# Redesigning an antibody Fv against a flax cyclic phosphodiesterase

A glutamate near the end of a helix, right beside a phenylalanine, marks this site on a cyclic phosphodiesterase from Linum tenue. Helix leucines, a short strand and several loops surround the pair. All structures and binding outcomes here were estimated computationally, and none has been measured.

Target sequence: MDGAAAAADEKKKHAYSLWGVPPKDVTIRLKKLIDGLRSEFGGPEFQPHVTVVGAVHLTEQDALSRFNSACEGLKPYAAAVDRVAQRVLLLRPAAEVVEASSHCGGHFGYKRSTPYMPHLSLLYI

Starting Fv: VH: EVQLQQSGPELVKPGASVKVSCKASGYTSTSFSMYWVKQNHGESLEWIAYISSLFDTPFYNQKFQGKATVTLDKSSSTAFMHLNSLTSEDSAVYYCARYYQGYLFWGQGTLVTVSA VL: QAVVTQESALTTSPGETVTLTCRSSTGADLTRYFVNWVQEKPDHLFSGLIGVRNRRFPGVPARFSGSLTGDKAVLTITGAQTEDEAIYFCALSTLPTLVFGGGTKLTVL

The two are predicted to dock like this:
């Protein structure tokens, strides 16, 4: 095997996002809701999550390094559901929710062009 | 295949109420949901409400808030829409419609005529 | 919230290809909606033609097809037949809402 070829593959960039995952019991309930909706509208299977940092293009090693650094000083936080709209659960953008996204975004070099609108997808197209 | 059978036509006086039923069959899902739609005299269609066993409360078009009340009976696979305080403006054909496996299926319609 | 418009009437002939359009009037991106096409025949008989993701209903003739771009949805009838004379609605849904175009009356002469 050519060591130069292996090193070149390690420099390849991919799209990464950072997800917040709800507690296990909430994940189970949300998965049941999502699967029920899929039986009606169709679409791909997916796990409940909230995007905290949108897509950034990084090498795998860089993404892992930034993930570990972002987790430092990050505490669990509450997120309240506001309403159902446009195939998502919209969450209230409370200060601790917005601050967690800003904190993690800083570690990933991610800059939003619009205000953070936290949400959990119920259906994909 | 999914079939939606609606209750028969209603002829009523102003101020009355009607309850339209929609019985669904031909599906194997444990969830049950229904859209309600009004077809006006000019043939335009308006969404009235959405109800699903997956959510605690129905969702209403604000235009029909207070006019329509929707309910489900999951055990009989039947959805209901109650229209109160009827006026001539409520005379229309009313449809139930349901998604199943990505297809939107329609009931045959229920004609409601409000006449003095 | 999406607002869509359709041609109010179109006339075609048997064997012709006709396209019916459902266009966003508010600039909404229609690819973010579940887009459906529904046929209405006399005495208010509604039948689904195209479901989400441009999937044709089982039993609907292959001459019916759907396509979707950012600002419009299109129903194409390739080789129209006299029994295709009907009113055609596009229906856009997001959870939990449902929005309709005004319907297109297709006449086949």
């Amino acid at each position: 095997m050519d060591g130069a070829a292996a090193a070149a593959d390690e420099k390849k960039k991919h799209a990464y996002s950072l997800w917040g995952v709800p507690p296990k019991d909430v994940t189970i309930r949300l998965k049941k809701l999502i699967d029920g909706l899929r039986s009606e509208f169709g679409g791909p299977e997916f796990q409940p999550h909230v995007t905290v940092v949108g897509a950034v293009h990084l090498t795998e090693q860089d993404a892992l390094s930034r993930f570990n650094s972002a987790c430092e000083g990050l505490k669990p936080y509450a997120a309240a559901v506001d309403r159902v709209a446009q195939r998502v659960l919209l969450l209230r953008p409370a200060a601790e929710v917005v601050e967690a996204s800003s904190h993690c975004g800083g570690h990933f070099g991610y800059k939003r062009s619009t205000p953070y609108m936290p949400h959990l997808s119920l259906l994909y197209i | 295949e999914v079939q939606l059978q609606q209750s028969g036509p209603e002829l009523v006086k102003p101020g009355a109420s009607v309850k339209v039923s929609c019985k669904a069959s031909g599906y194997t899902s444990t969830s049950f949901s229904m859209y309600w739609v009004k077809q006006n005299h000019g043939e335009s269609l308006e969404w009235i409400a959405y109800i699903s066993s997956l959510f605690d409360t129905p969702f209403y078009n604000q235009k029909f808030q207070g006019k329509a009340t929707v309910t489900l009976d999951k055990s009989s696979s039947t959805a209901f829409m109650h229209l109160n305080s009827l006026t001539s403006e409520d005379s229309a054909v009313y449809y139930c419609a349901r998604y199943y496996q990505g297809y939107l299926f329609w009931g045959q319609g229920t004609l409601v005529t409000v006449s003095a | 919230q999406a607002v869509v418009t359709q041609e109010s009437a179109l006339t075609t002939s048997p064997g012709e290809t006709v396209t019916l359009t459902c266009r966003s009037s508010t600039g909404a991106d229609l690819t973010r909606y579940f887009v459906n096409w529904v046929q209405e025949k006399p005495d208010h008989l509604f039948s689904g033609l195209i479901g989400v993701r441009n999937r044709r209903f089982p039993g609907v003739p292959a001459r019916f097809s759907g396509s979707l771009t950012g600002d419009k949805a299109v129903l194409t009838i390739t080789g129209a037949q006299t029994e295709d004379e009907a009113i055609y609605f596009c229906a856009l849904s997001t959870l939990p809402t449902l929005v309709f175009g005004g319907g297109t009356k297709l006449t086949v002469l």

Numbering is sequential along each chain, with no antibody scheme applied. Antibody residues are marked VH or VL, and all others are the target's.

At the start, VH Ser33, VH Arg98 and the CDR-H3 backbone surrounded target Glu40, while VL Phe34 and VL Leu95 lay against target Phe41. Each variant was built on the best design so far, called the working design, and compared with it.

## VH Ser29Leu and VL Leu95Met

As far as binding the target went, VH Ser29Leu with VL Leu95Met was predicted to be about neutral. VH Ser29 had hydrogen-bonded to target Ser39, which leucine's side chain cannot do. VL Met95 kept the backbone bonds to Gln86 and Arg87 and still lay against Leu37, Phe41 and Arg87, trading Val84 and Leu122 for Leu123. A flexible hydrophobic residue seemed a reasonable substitute, but the working design stayed as it was.

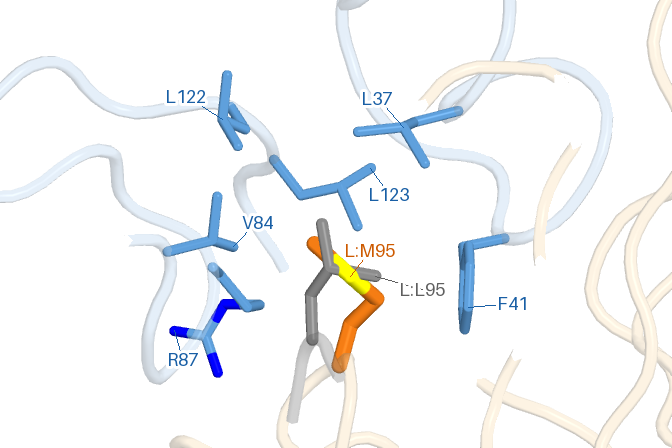
VL Leu95Met, with the old side chain gray, the new one orange, and target Leu37, Phe41, Val84, Arg87, Leu122 and Leu123 blue. Here and below, any dashes link polar atoms that lie close in one sampled model; the discussion ignores those that don't recur across predictions.

## VH Leu54Gly and VL Arg53Leu

With VH Leu54Gly and VL Arg53Leu, engagement with the target was expected to be impaired. VH Leu54 had covered Leu33, Gly36 and Leu37 on the helix, whereas glycine only grazed Leu33. VL Arg53 had hydrogen-bonded to the backbone of Phe41 and Tyr124, and leucine merely brushed Ile125. Either loss could have been responsible, and new contacts from VH Ser31 and VH Ser33 evidently did not compensate.

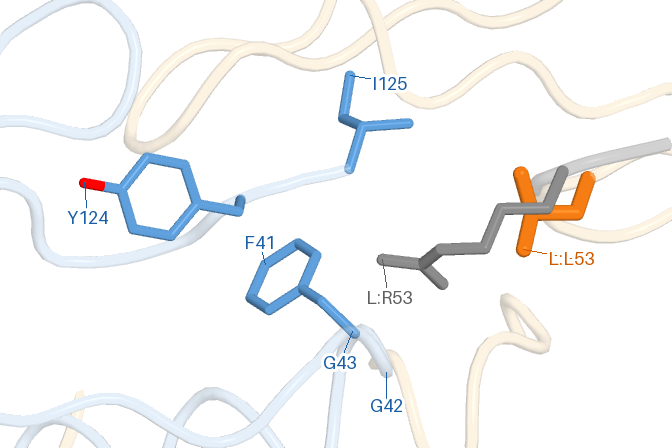
VL Arg53Leu beside target Phe41, Gly42, Gly43, Tyr124 and Ile125.

## VH Tyr50Asp and VL Thr94Val

In the presence of VH Tyr50Asp and VL Thr94Val, modelled binding appeared diminished. VL Val94 rested on target Gln86 just as threonine had. VH Tyr50 had only skimmed Leu37, Glu40 and Phe41, and aspartate made no lasting contact. Elsewhere, VH Arg98 lost its salt bridge to Glu40 and VL Leu95 came off Phe41. The tyrosine may have supported its neighbours, or the new negative charge may have sat poorly near Glu40.

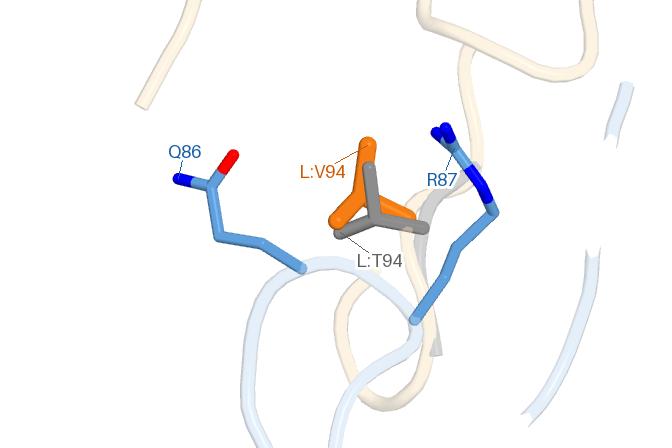
VL Thr94Val with target Gln86 and Arg87.

## VH Tyr50His and VL Arg53Ala

The model said VH Tyr50His with VL Arg53Ala weakened the interface considerably. Neither new residue held a contact, so the tyrosine's light touch and the arginine's bonds to the target's Phe41 and Tyr124 backbone were both gone. Arginine can reach and donate to several carbonyl oxygens at once, which alanine cannot. The pairing left each change's share unresolved.

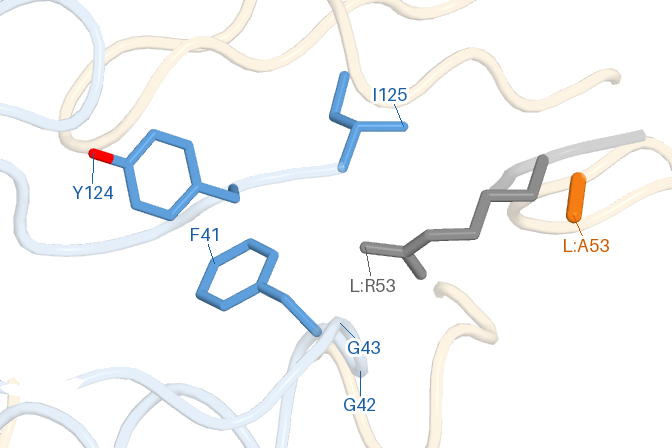
VL Arg53Ala near target Phe41, Tyr124 and Ile125.

## VH Phe32Leu, Tyr99His and Gln101Asn with VL Phe34Tyr

VH Phe32Leu, Tyr99His and Gln101Asn, combined with VL Phe34Tyr, were computed to be detrimental to binding. VH Leu32 remained marginal, VH His99 still lay on target Glu40 and Phe41, and VH Asn101 kept the backbone bond to Glu40 but not Ser39. VL Tyr34 left Leu123 and bonded to the Tyr124 backbone, while VL Arg53 lost its bond to Phe41. The added hydroxyl may have intruded where the arginine worked.

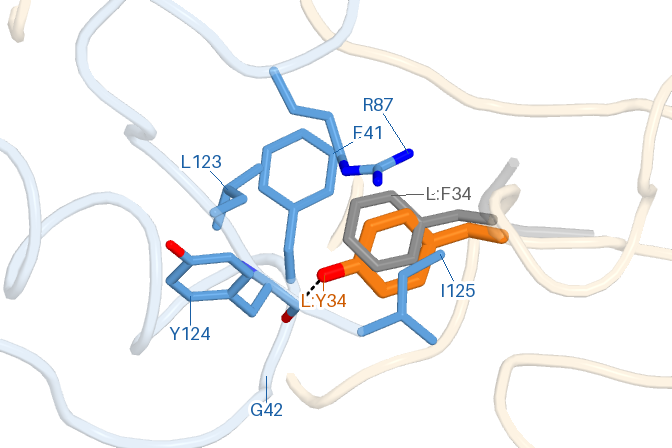
VL Phe34Tyr among target Phe41, Arg87, Leu123, Tyr124 and Ile125.

## VH Ser33Arg, Tyr100Asn and Gly102Tyr with VL Arg32Tyr

Once the binder took on VH Ser33Arg, Tyr100Asn and Gly102Tyr plus VL Arg32Tyr, its predicted engagement was severely impaired. The three original VH residues had all hydrogen-bonded to target Glu40, and VL Arg32 to Arg87. The variant could not be placed on the target reliably, so its contacts offered no explanation. Crowding around Glu40 was one possibility, since two small residues became large.

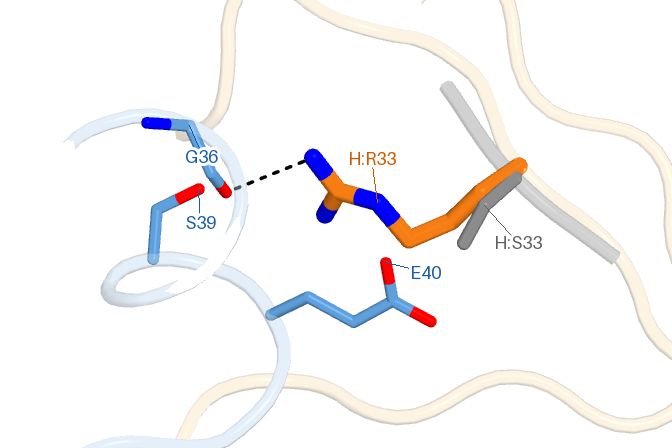
VH Ser33Arg and target Gly36, Ser39 and Glu40.

## VH Arg98Ser and Tyr103Val with VL Phe34Gly and Thr94Glu

Binding appeared diminished in the model carrying VH Arg98Ser and Tyr103Val with VL Phe34Gly and Thr94Glu. The VH changes removed the salt bridge and a faint contact to target Glu40. VL Phe34 had covered Phe41, Arg87, Leu123 and Ile125, but glycine scarcely reached Ile125. VL Glu94 added a backbone bond to Gln86 without pairing with Arg87. Losing both a charge pair and a hydrophobic cover probably outweighed the scattered gains.

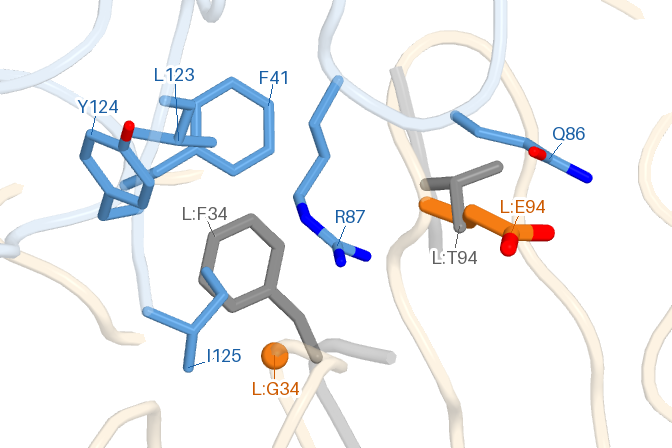
VL Phe34Gly and Thr94Glu with target Phe41, Gln86, Arg87, Leu123 and Ile125.

## VH Phe55Leu and Gly102Tyr with VL Tyr33His and Leu95Phe

According to the model, VH Phe55Leu and Gly102Tyr with VL Tyr33His and Leu95Phe weakened the interface. VH Leu55 kept target Leu33 but no longer reached Leu37 or Leu122. VL Phe95 exchanged Arg87 and Leu122 for Leu123, and VL His33 stayed peripheral. VH Tyr102 gained Phe41 and Gly42, yet the VH Arg98 salt bridge disappeared. The new rings may have displaced neighbours while the helix leucines lost cover.

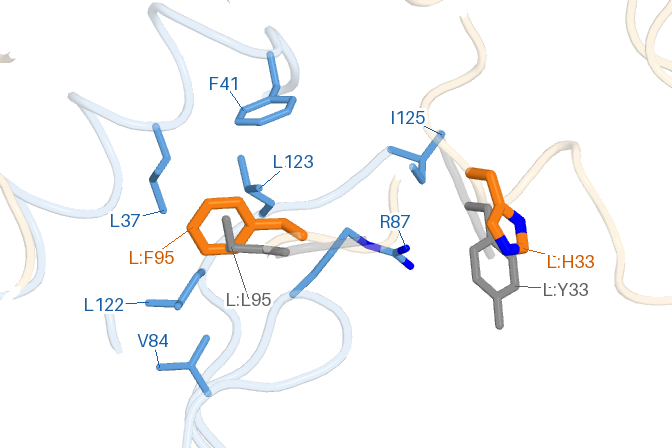
VL Leu95Phe and Tyr33His with target Leu37, Phe41, Val84, Arg87 and Ile125.

## VH Ser31Thr and VL Phe34Leu

For target binding, VH Ser31Thr with VL Phe34Leu was predicted to be beneficial. VH Thr31, with its extra methyl group, settled against target Glu40, which serine had only brushed. VL Leu34 kept Phe41 and Ile125 but released Arg87 and Leu123, and VL Thr94 formed backbone bonds to Gln86 and Arg87. The smaller hydrophobic residue may have let CDR-L3 seat better, though neither change was tested alone. This became the working design.

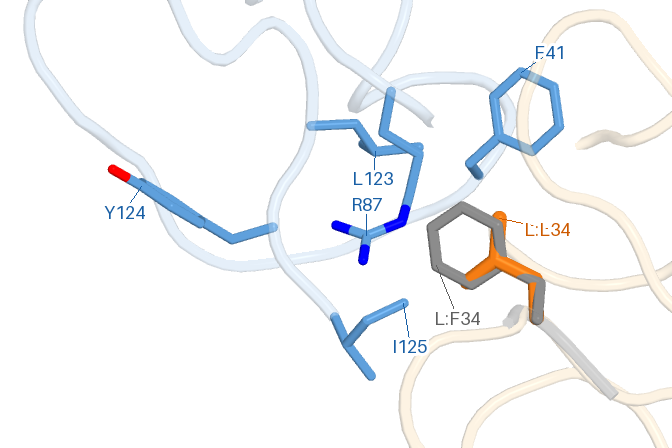
VL Phe34Leu beside target Phe41, Arg87, Leu123 and Ile125.

## VL Leu34Tyr and Arg53Tyr

Adding VL Leu34Tyr and Arg53Tyr was expected to impair engagement. VL Tyr34 picked up target Leu123 and, as before, bonded to the Tyr124 backbone. VL Tyr53 lay on Gly43 and Ile125 but made neither of the arginine's bonds to Phe41 and Tyr124. Ring packing seemed a poor replacement for hydrogen bonds to these loops, and the working design kept its leucine and arginine.

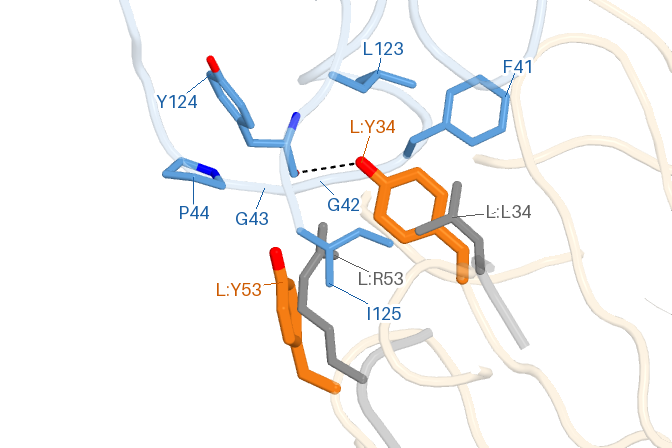
VL Leu34Tyr and Arg53Tyr with target Phe41, Gly43, Leu123, Tyr124 and Ile125.

## VH Gln101Asn and Gly102Val with VL Phe57Met and Thr94Asp

With VH Gln101Asn and Gly102Val and VL Phe57Met and Thr94Asp present, computed binding appeared enhanced. VL Asp94 gave up threonine's backbone bonds but leaned on target Gln86 and formed a salt bridge with Arg87. VH Asn101 and VH Val102 retained their positions' backbone bonds, and VL Met57 stayed off the target. VH Tyr100 lost its bond to Glu40, while VL Leu34 reached Leu123, VL Val52 reached Phe41 and VL Arg53 bonded to the Ile125 backbone.

The new charge pair was a plausible contributor, although it was never isolated. All four changes entered the working design.

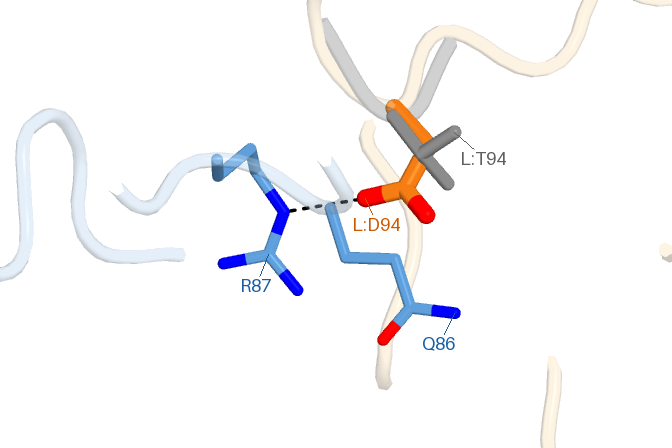
VL Thr94Asp with target Gln86 and Arg87.

## VH Thr31Ser, Tyr50Val, Leu54Val and Tyr99Ser

The model indicated that VH Thr31Ser, Tyr50Val, Leu54Val and Tyr99Ser greatly weakened the interface. VH Val54 kept leucine's helix contacts, but VH Ser31 shifted from target Glu40 to Gly36 and VH Val50 lost touch. VH Ser99 hydrogen-bonded to Glu40 while abandoning Phe41. The VH Arg98 salt bridge also broke, and VL Leu95 left Leu37. Removing two tyrosines may have hollowed out the pocket around Glu40 and Phe41.

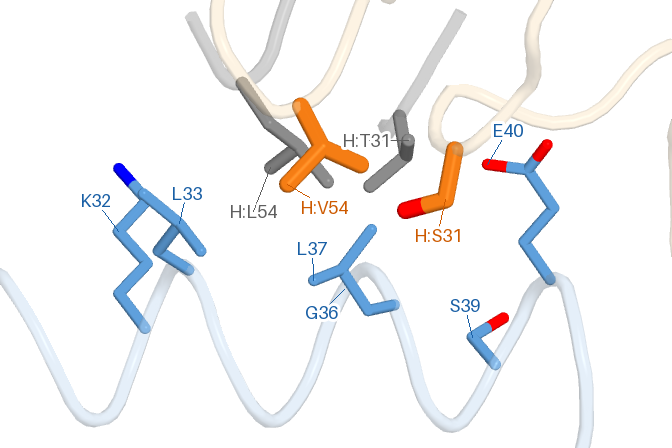
VH Leu54Val and Thr31Ser along target Leu33, Gly36, Leu37 and Glu40.

## VH Thr31His, Tyr99His and Val102Gly with VL Ala28Val

As far as predicted binding went, VH Thr31His, Tyr99His and Val102Gly with VL Ala28Val were detrimental. VH His31 lay on target Gly36 instead of Glu40. VH His99 and VH Gly102 preserved their predecessors' contacts, and VL position 28 still made none. Elsewhere, the VL Arg32 bond to Arg87 was lost and packing around Phe41 was reshuffled. With gains alongside the losses, the contacts singled out no cause.

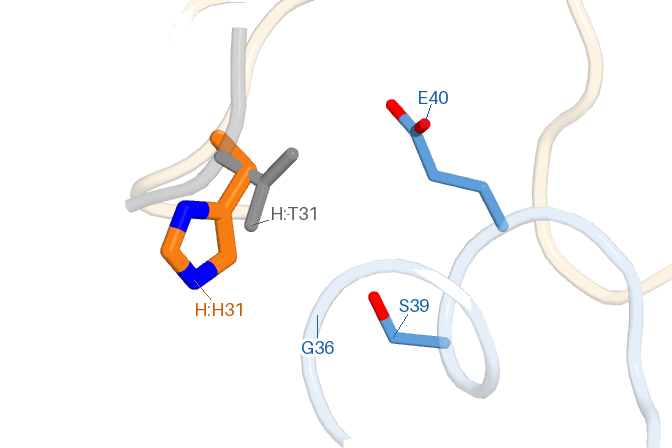
VH Thr31His near target Gly36, Ser39 and Glu40.

## VH Ser33Thr, Phe59Asp, Tyr100Trp and Val102Thr

Taking on VH Ser33Thr, Phe59Asp, Tyr100Trp and Val102Thr was predicted to impair engagement. VH Thr33 kept the hydrogen bond to target Glu40, VH Trp100 gained Ser39, and VH Thr102 added Phe41 to its backbone bond. However, VH Asp59 hardly reached Val84, VH Thr31 came off Glu40, and VL Arg53 lost a bond to Gly42. Putting a carboxylate where a ring had covered a valine may have cost more than the added packing returned.

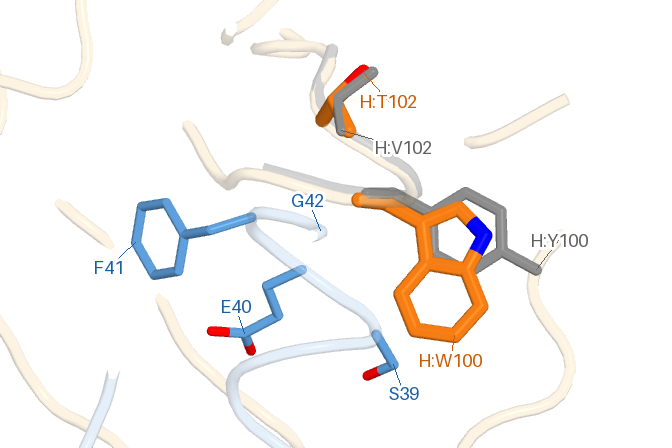
VH Val102Thr and Tyr100Trp with target Ser39, Glu40, Phe41 and Gly42.

## The resulting design

The best design carried VH Ser31Thr, Gln101Asn and Gly102Val with VL Phe34Leu, Phe57Met and Thr94Asp. It was predicted to bind far better than the starting Fv, with moderate confidence in the modelled interface.

Final Fv: VH: EVQLQQSGPELVKPGASVKVSCKASGYTSTTFSMYWVKQNHGESLEWIAYISSLFDTPFYNQKFQGKATVTLDKSSSTAFMHLNSLTSEDSAVYYCARYYNVYLFWGQGTLVTVSA VL: QAVVTQESALTTSPGETVTLTCRSSTGADLTRYLVNWVQEKPDHLFSGLIGVRNRRMPGVPARFSGSLTGDKAVLTITGAQTEDEAIYFCALSDLPTLVFGGGTKLTVL

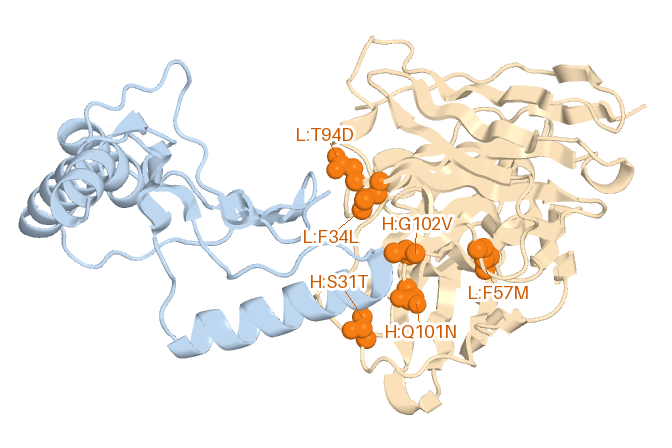
The whole final complex, with the target pale blue, the binder pale orange and side chains that differ from the start as orange spheres.

## What this target wants from a binder

Because changes always came in groups, the preferences at single positions remained inferences. Around target Glu40, the predictions favored a positive partner at VH Arg98, small hydroxyl residues at VH Thr31 and VH Ser33, and backbone bonds from VH Asn101 and VH Val102. Every variant seen to lose that salt bridge fared worse.

Target Phe41 and its hydrophobic neighbours suited VH Tyr99 and medium aliphatic residues at VL Leu34 and VL Leu95, where methionine also seemed tolerable. VH Leu54, VH Phe55 and VH Phe59 supplied nonpolar cover for Leu33, Leu37 and Val84. The exposed loop backbone suited a long hydrogen-bond donor at VL Arg53, and target Arg87 a short acid at VL Asp94.

The predictions argued against replacing VL Arg53, VH Tyr99 or even the lightly contacting VH Tyr50. They also disfavored variants with glycine or tyrosine at VL position 34, tyrosine at VH position 102, or less hydrophobic cover over the target's helix and strand.